# Mutating a minibinder against a Chitinophaga FHA domain-containing protein

The target is an FHA domain-containing protein from Chitinophaga.

Target sequence: MEKIATPIGIRLTNKVTNRYFELKFFNAAHFGREKMGKSIFNDNSISRNHCMIKLIKDDYWVVDVGSTYGTFVEVDGEDIACTSLVQLQNGGTLKLATIPFLVEYIY

Starting binder sequence: MTEDKRKLIAMKAELAVLSRQFYATIRGGTKEDGLTVSRKLSSLYDRAQQNKEASDEFINTVHGYMDELFSFIAEKQMQ

Modelled complex:
Amino acid sequence: MEKIATPIGIRLTNKVTNRYFELKFFNAAHFGREKMGKSIFNDNSISRNHCMIKLIKDDYWVVDVGSTYGTFVEVDGEDIACTSLVQLQNGGTLKLATIPFLVEYIY
Amino acid sequence: MTEDKRKLIAMKAELAVLSRQFYATIRGGTKEDGLTVSRKLSSLYDRAQQNKEASDEFINTVHGYMDELFSFIAEKQMQ
């Protein structure tokens, strides 16, 4: 299997609104509903302290950091609660509360 | 004393407590201990970013603990 290079960032596309946000050149970042730069998270169900995403080797991992309604990764049609670290998949779906985001690695 | 400065004093005291919990976690804690401390640090980080009296050094210190805890939790989970 060909190993793709280490990603330089992540793109999250809100699957309901089709708006996207890109973050590049980070190791770890805190995600949630904020007023600036994070317009795709503008939903009252999304907490300000929702989740943290970190690059570990060649993949991004997510953990819920105290959200009201939870953080989930969809795997094989099932939602996996991110109560511990859960690996994101390039082309997969991350849900903050019930809001689905397409996850894409940037190289 | 301004409200932001009073809040910053409280946040510094909170960080002192959380840093002790951080080191206890790294030394011999569980994955669940790491998750608990991480959530508390996340709340502190958010409040620090909104406080006009909080220095970049203070904010970066809190984030650094969160980053290290993420690595600790990953190590425990992947064992």

Every structure and outcome described here is a computed prediction, and none rests on a binding measurement.

## Where helices 2 and 3 meet the target

Trial 1 makes M78Q in the starting design, our first parent, and is predicted to bind far more weakly. Met78, on the binder's helix 3, rests against the target's Trp61. Glutamine has a similar reach but ends in a polar amide, probably a poorer partner for an indole ring than methionine's thioether. The mutant cannot be placed on the target with confidence, so we have no new contacts to read.

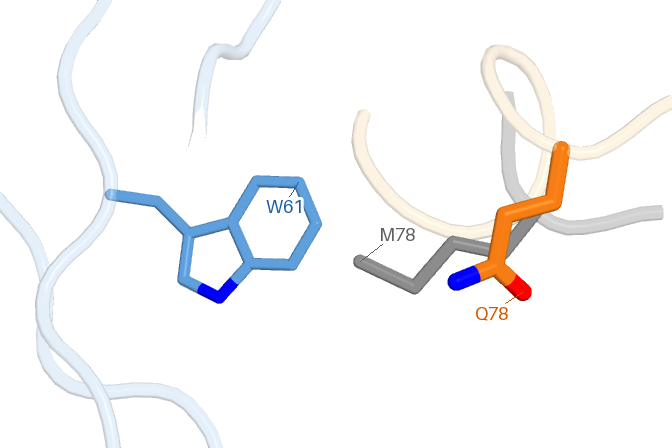
M78Q beside the target's Trp61, with the old side chain in gray, the new one in orange and the target residue in blue. Only one of the repeated predictions is pictured each time, with dashes for its possible hydrogen bonds; the text goes by what most predictions agree on, which may be fewer bonds.

Trial 2, F70W, ranks far worse than the parent. The binder's Phe70, also on helix 3, covers a largely nonpolar patch of the target's strands: Met52, Ile53, Lys54, Ile56, Trp61 and Val63, along with Leu85 from a loop. With tryptophan, no reliable complex emerges. Since the side chain is still aromatic, I suspect its size or shape is the difficulty.

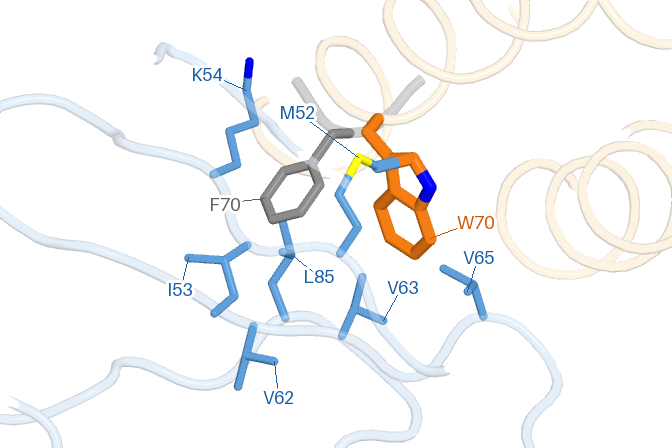
F70W among the target's Met52, Ile53, Lys54, Val63 and Leu85.

In trial 3, S42D is predicted to impair binding severely. Ser42, on the binder's helix 2, hydrogen bonds to the target's His30 and lies against its Val65. Aspartate can pair with histidine in principle, but here the binding mode becomes uncertain. A larger, charged group may be hard to accommodate where a small hydroxyl sits beside a valine.

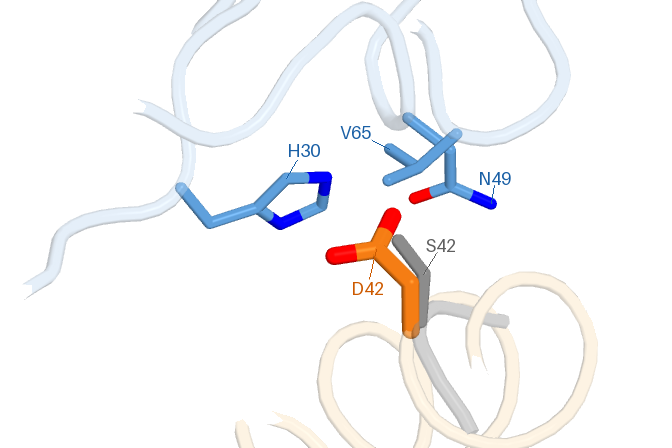
S42D overlaid on the parent complex, with the target's His30, Asn49 and Val65.

Trial 4 introduces L35Q, and the result is expected to be a much weaker binder. Leu35 of helix 2 touches Ser84 in a target loop. An amide next to a serine sounds reasonable, yet the mutant has no dependable placement, and the parent's contact does not explain why.

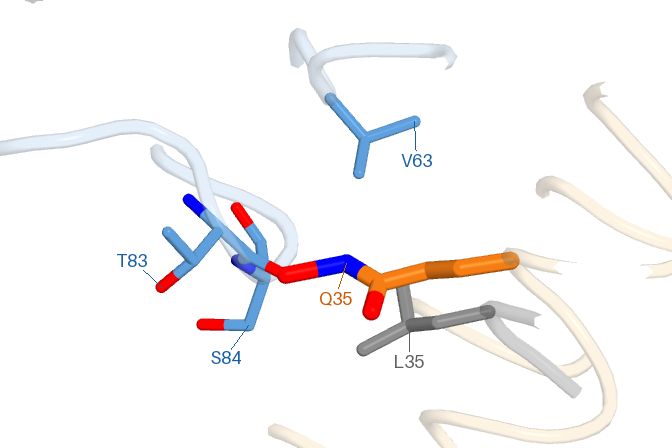
L35Q near the target's Val63, Thr83 and Ser84.

With I73Q, trial 5 ranks far worse. The binder's Ile73 makes a hydrophobic contact from helix 3 to the target's Leu85, which the binder's Phe70 and Gln77 also touch. The mutant complex is too uncertain to interpret, but an amide would presumably weaken this cluster around the leucine.

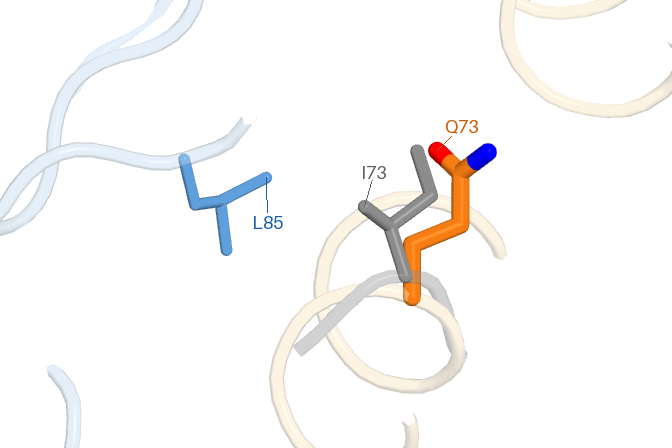
I73Q superimposed on the parent complex, beside the target's Leu85.

Trial 6, S71Y, is predicted to bind much more weakly. Ser71 on helix 3 only grazes the target's Lys54, and with tyrosine there the binder finds no convincing position. A light contact need not mean spare room, and the ring may crowd the lysine, which forms a salt bridge with the binder's Asp67.

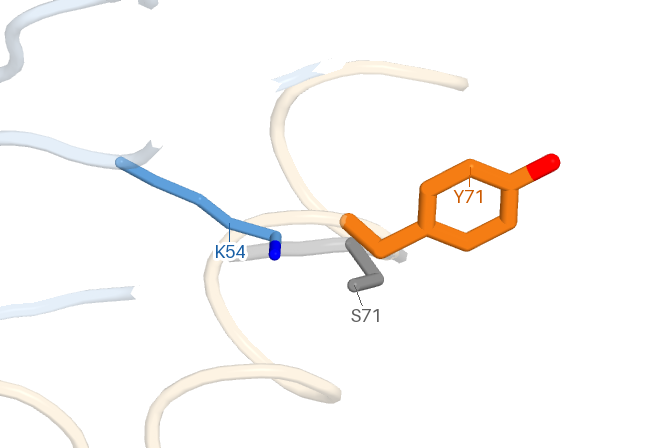
S71Y next to the target's Lys54.

The mutation in trial 7 is M66E, which is predicted to impair binding greatly. Met66 of helix 3 lies against the target's Met52, at the patch that the binder's Phe70 covers. Glutamate yields no trustworthy complex, plausibly because a carboxylate would have to shed water against a nonpolar side chain that offers nothing in return.

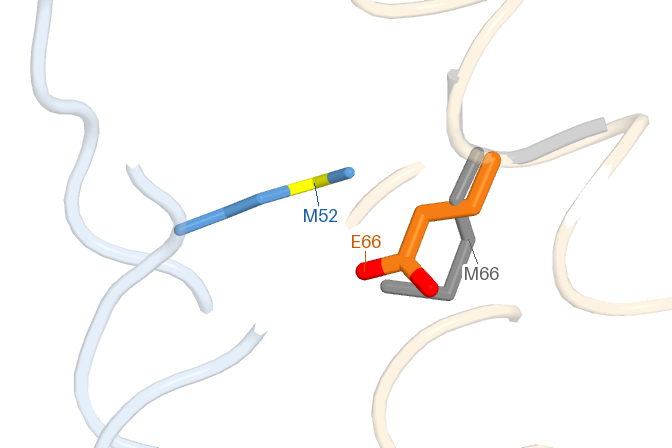
M66E overlaid on the parent complex, with the target's Met52.

Trial 8 tries L35F and ranks far worse. Leucine's contact with the target's Ser84 gives way to an unresolved binding mode. Both a polar side chain and a larger hydrophobic one fare badly in this parent, which suggests that leucine's particular shape, or its strong preference for a helix, matters here.

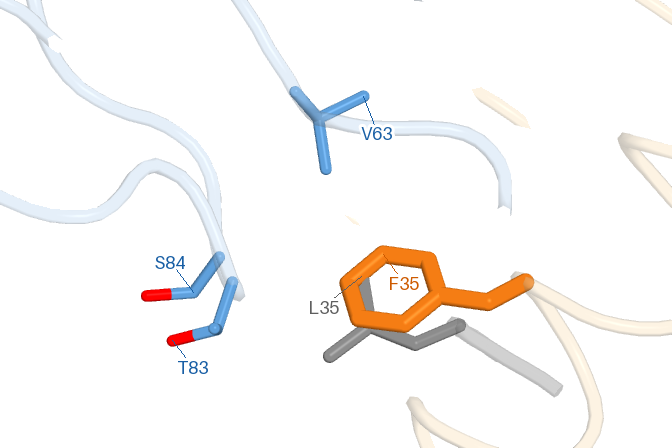
L35F with the target's Val63, Thr83 and Ser84.

## Around the target's His30, Ala28 and Leu85

Trial 9 makes Y45F and is predicted to bind far more tightly. Tyr45 on helix 2 leans on the target's His30, and phenylalanine keeps that contact without the hydroxyl. The gains appear on helix 3, where the binder's Asp67 now touches the target's Asn27, hydrogen bonds to the backbone of its Ala28, and uses its own backbone to bond with the target's Lys54. Perhaps removing a poorly satisfied hydroxyl lets the binder settle a little differently, although the local contact alone does not explain so large an effect. Y45F is carried forward in the new parent.

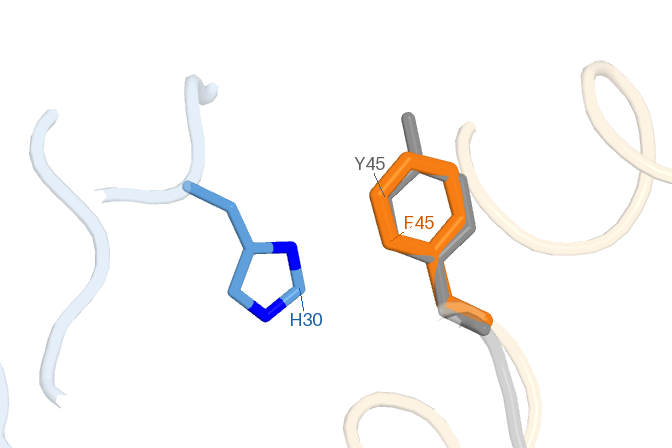
Y45F beside the target's His30.

Trial 10 adds Q77H, giving what is expected to be a much weaker binder. Gln77, near the end of helix 3, both lies against the target's Leu85 and hydrogen bonds to its backbone. The histidine variant cannot be positioned reliably. Its ring can form hydrogen bonds too, but may lack the reach and flexibility to meet that backbone.

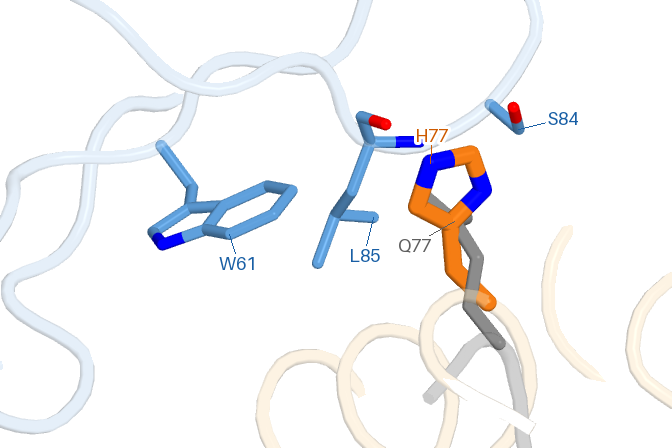
Q77H laid onto the parent complex, with the target's Trp61, Ser84 and Leu85.

D67T, in trial 11, ranks far worse than the parent. The binder's Asp67 ties two parts of the target together, through its contacts with Asn27 and Ala28 in a loop and its salt bridge and backbone hydrogen bond to Lys54 in a strand. Threonine merely rests against Ala28, and the binder's His63 loses its own hydrogen bond to the Ala28 backbone. A neutral, branched side chain seems unable to support this polar network.

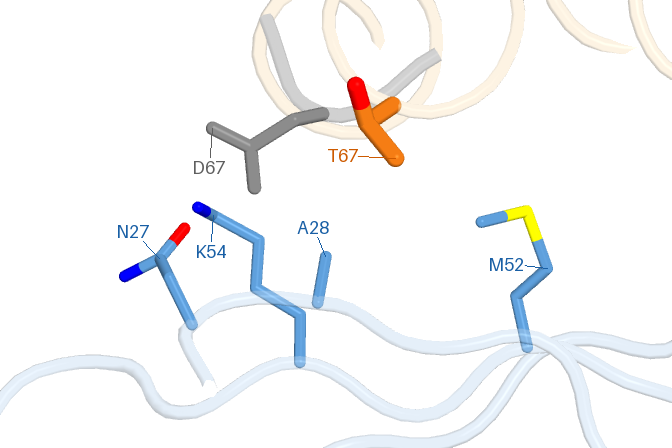
D67T among the target's Asn27, Ala28, Met52 and Lys54.

In trial 12, Q77R is predicted to bind far more weakly. Glutamine's hold on the target's Leu85 is replaced by a complex too doubtful to read. Arginine has ample length and hydrogen bond donors, so reach alone cannot account for both mutations at this position. The geometry of a neutral amide is the likelier requirement.

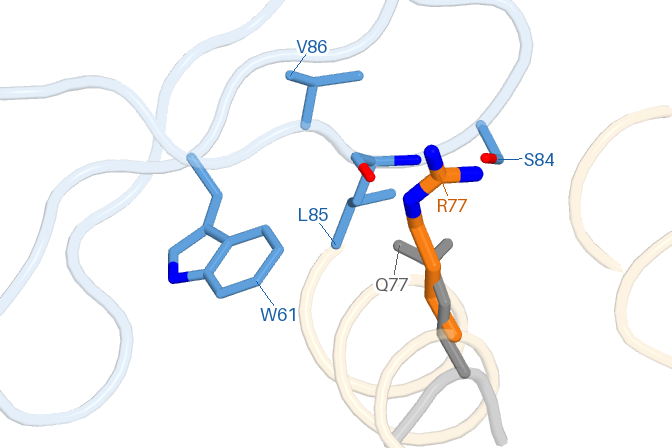
Q77R overlaid on the parent complex, near the target's Trp61, Ser84, Leu85 and Val86.

Trial 13 introduces A74Y, which is predicted to improve binding. Ala74 on helix 3 reaches only the target's Ile56, whereas tyrosine keeps that contact and extends to its Trp61 and Leu85. One helical turn from the binder's Phe70, the new ring probably helps by covering more of the same hydrophobic surface. The parent now carries Y45F and A74Y.

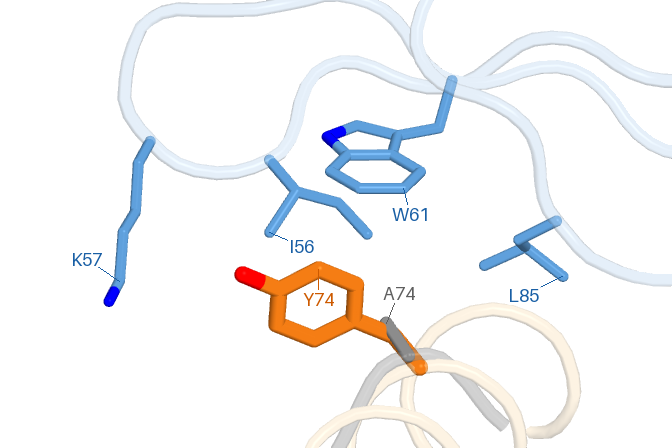
A74Y with the target's Ile56, Lys57, Trp61 and Leu85.

## The target's loops at Ser84 and Asn27

Trial 14 repeats L35Q on this parent and ranks worse. This time we can read the contacts: where leucine simply touches the target's Ser84, glutamine hydrogen bonds to it and to the backbone of the neighbouring Thr83, and the binder's Lys31 also gains a bond to Ser84. Extra hydrogen bonds need not be a net gain, since polar groups give up bonds to water to form them. Here they apparently fail to make up for losing leucine.

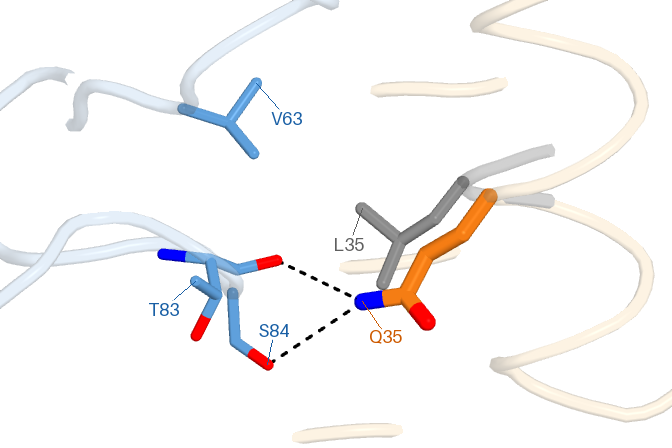
L35Q beside the target's Val63, Thr83 and Ser84.

Trial 15, D67G, is expected to be a weaker binder. Glycine retains the backbone hydrogen bond to the target's Lys54, but loses the salt bridge and the contacts with the target's Asn27 and Ala28, while the binder's His63 gains a packing contact with Ala28. As with threonine, the missing carboxylate is the likely cost. The penalty is smaller here, but the parents differ, so this does not show that glycine suits the site better.

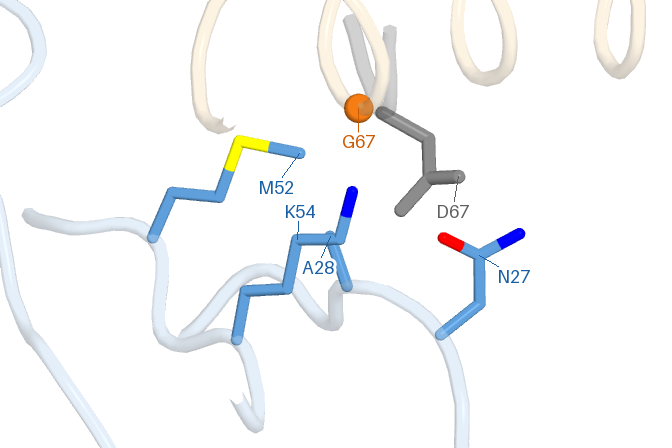
D67G with the target's Asn27, Ala28, Met52 and Lys54.

## The surface around the target's Met52

In trial 16, F70M ranks about the same as the parent. The binder's Phe70 now spans its original patch plus the target's Val62. Methionine keeps the target's Met52, Ile53 and Lys54 and adds Ala28, but gives up Ile56, Trp61, Val62, Val63 and Leu85. Hydrogen bonds to Lys54 from the binder's Ser71 and Asp67 backbone also disappear. The contacts do not explain why this costs so little; a flexible nonpolar chain may suffice when the binder's Tyr74 covers part of the patch. The parent keeps phenylalanine.

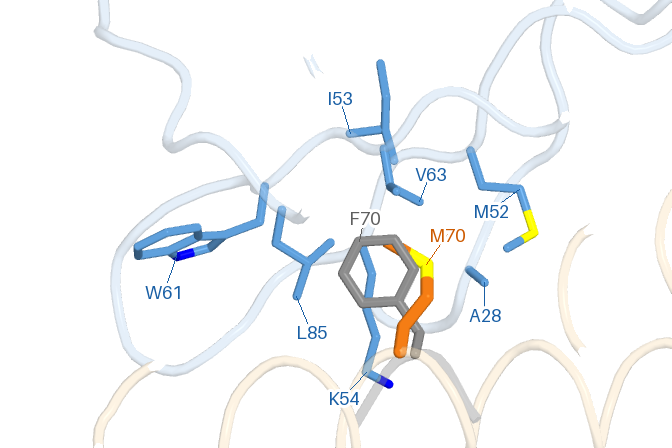
F70M among the target's Ala28, Met52, Ile53, Lys54, Trp61, Val63 and Leu85.

Trial 17 makes S42W and is predicted to impair binding severely. In this parent, the binder's Ser42 hydrogen bonds to the target's His30, bonds through its backbone to Asn49 and touches Val65. Tryptophan lies against all of these and the target's Met52, and makes its own hydrogen bond to Asn49. However, serine's hydrogen bonds are gone, as is a salt bridge from the binder's Asp46 to the target's Lys35. Taken with S42D, this suggests a site suited to a small residue, where added bulk disturbs the polar contacts nearby.

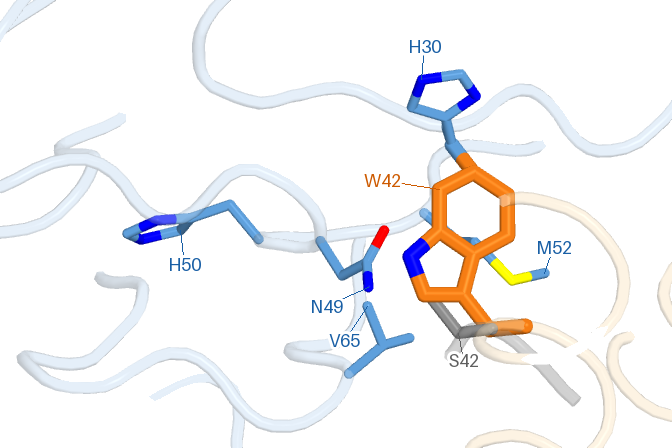
S42W with the target's His30, Asn49, His50, Met52 and Val65.

F70R, the mutation in trial 18, is predicted to bind far more weakly. Phenylalanine's broad contact with the target's strands gives way to no credible arrangement at all. Arginine is flexible like methionine, but would bring a charge onto a mostly nonpolar patch, close to the target's positive Lys54. With tryptophan also disfavored, position 70 appears to need a hydrophobic side chain of moderate size.

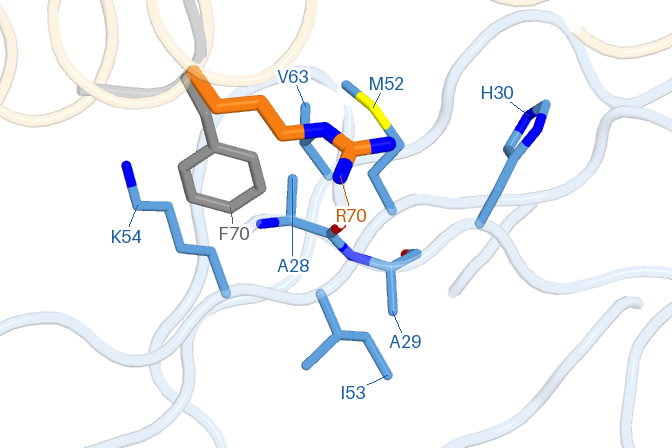
F70R superimposed on the parent complex, with the target's Ala28, His30, Met52, Ile53, Lys54 and Val63.

Trial 19, S38E, ranks far worse. Ser38 on helix 2 just brushes the target's Met52, and the glutamate variant has no well-defined place on the target. As with M66E, I would infer that a carboxylate is unwelcome beside this methionine, though the added size could also contribute.

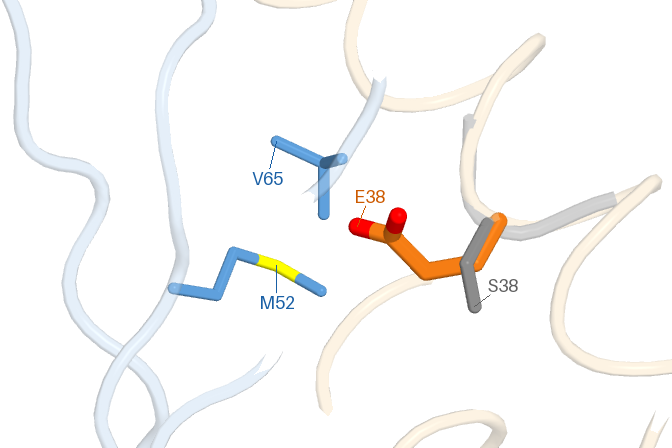
S38E overlaid on the parent complex, near the target's Met52 and Val65.

## The interface as a whole

The best design carries Y45F and A74Y. It is predicted to bind far more tightly than the starting design, and its interface is modelled with confidence.

Final binder sequence: MTEDKRKLIAMKAELAVLSRQFYATIRGGTKEDGLTVSRKLSSLFDRAQQNKEASDEFINTVHGYMDELFSFIYEKQMQ

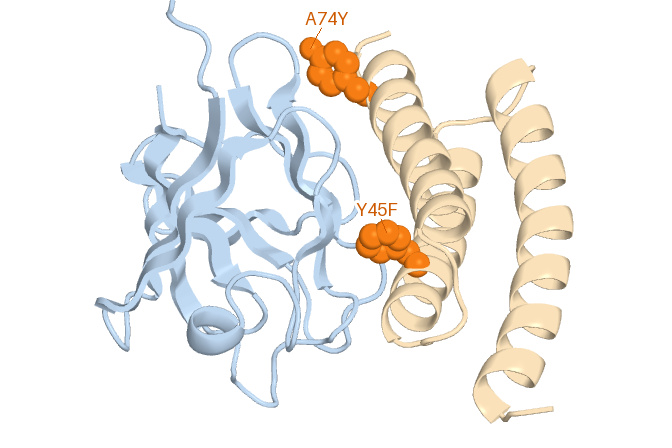
The whole final complex, with the target in pale blue, the binder in pale orange and the side chains that differ from the start as orange spheres.

The predictions favor a binder that lays a hydrophobic face of helix 3 across the target's Met52, Ile56, Trp61, Val63 and Leu85. That face consists of Met66, Phe70, Ile73, Tyr74 and Met78. Position 70 takes phenylalanine or, at least alongside Tyr74, methionine, and position 74 does better with tyrosine's ring than with alanine. On helix 2, the preferences are leucine at 35, small serines at 38 and 42, and phenylalanine over tyrosine at 45, against the target's His30.

Around this face, the predictions favor keeping specific polar partners. The binder's Asp67 links the target's Lys54 and Ala28, its Gln77 meets the backbone of the target's Leu85, and its Ser42 bonds to the target's His30. The binder's Asp46 pairs with the target's Lys35 and Arg48, and its His63 bonds to the Ala28 backbone, though neither position is tested by mutation.

The changes to avoid, on these predictions, are new charges near the target's Met52, polar replacements for the binder's hydrophobic contacts, bulky rings at binder positions 35, 42 and 71, tryptophan at 70, and loss of the carboxylate at 67 or the amide at 77. Added bulk is favored where it extends the hydrophobic face and leaves the polar contacts intact.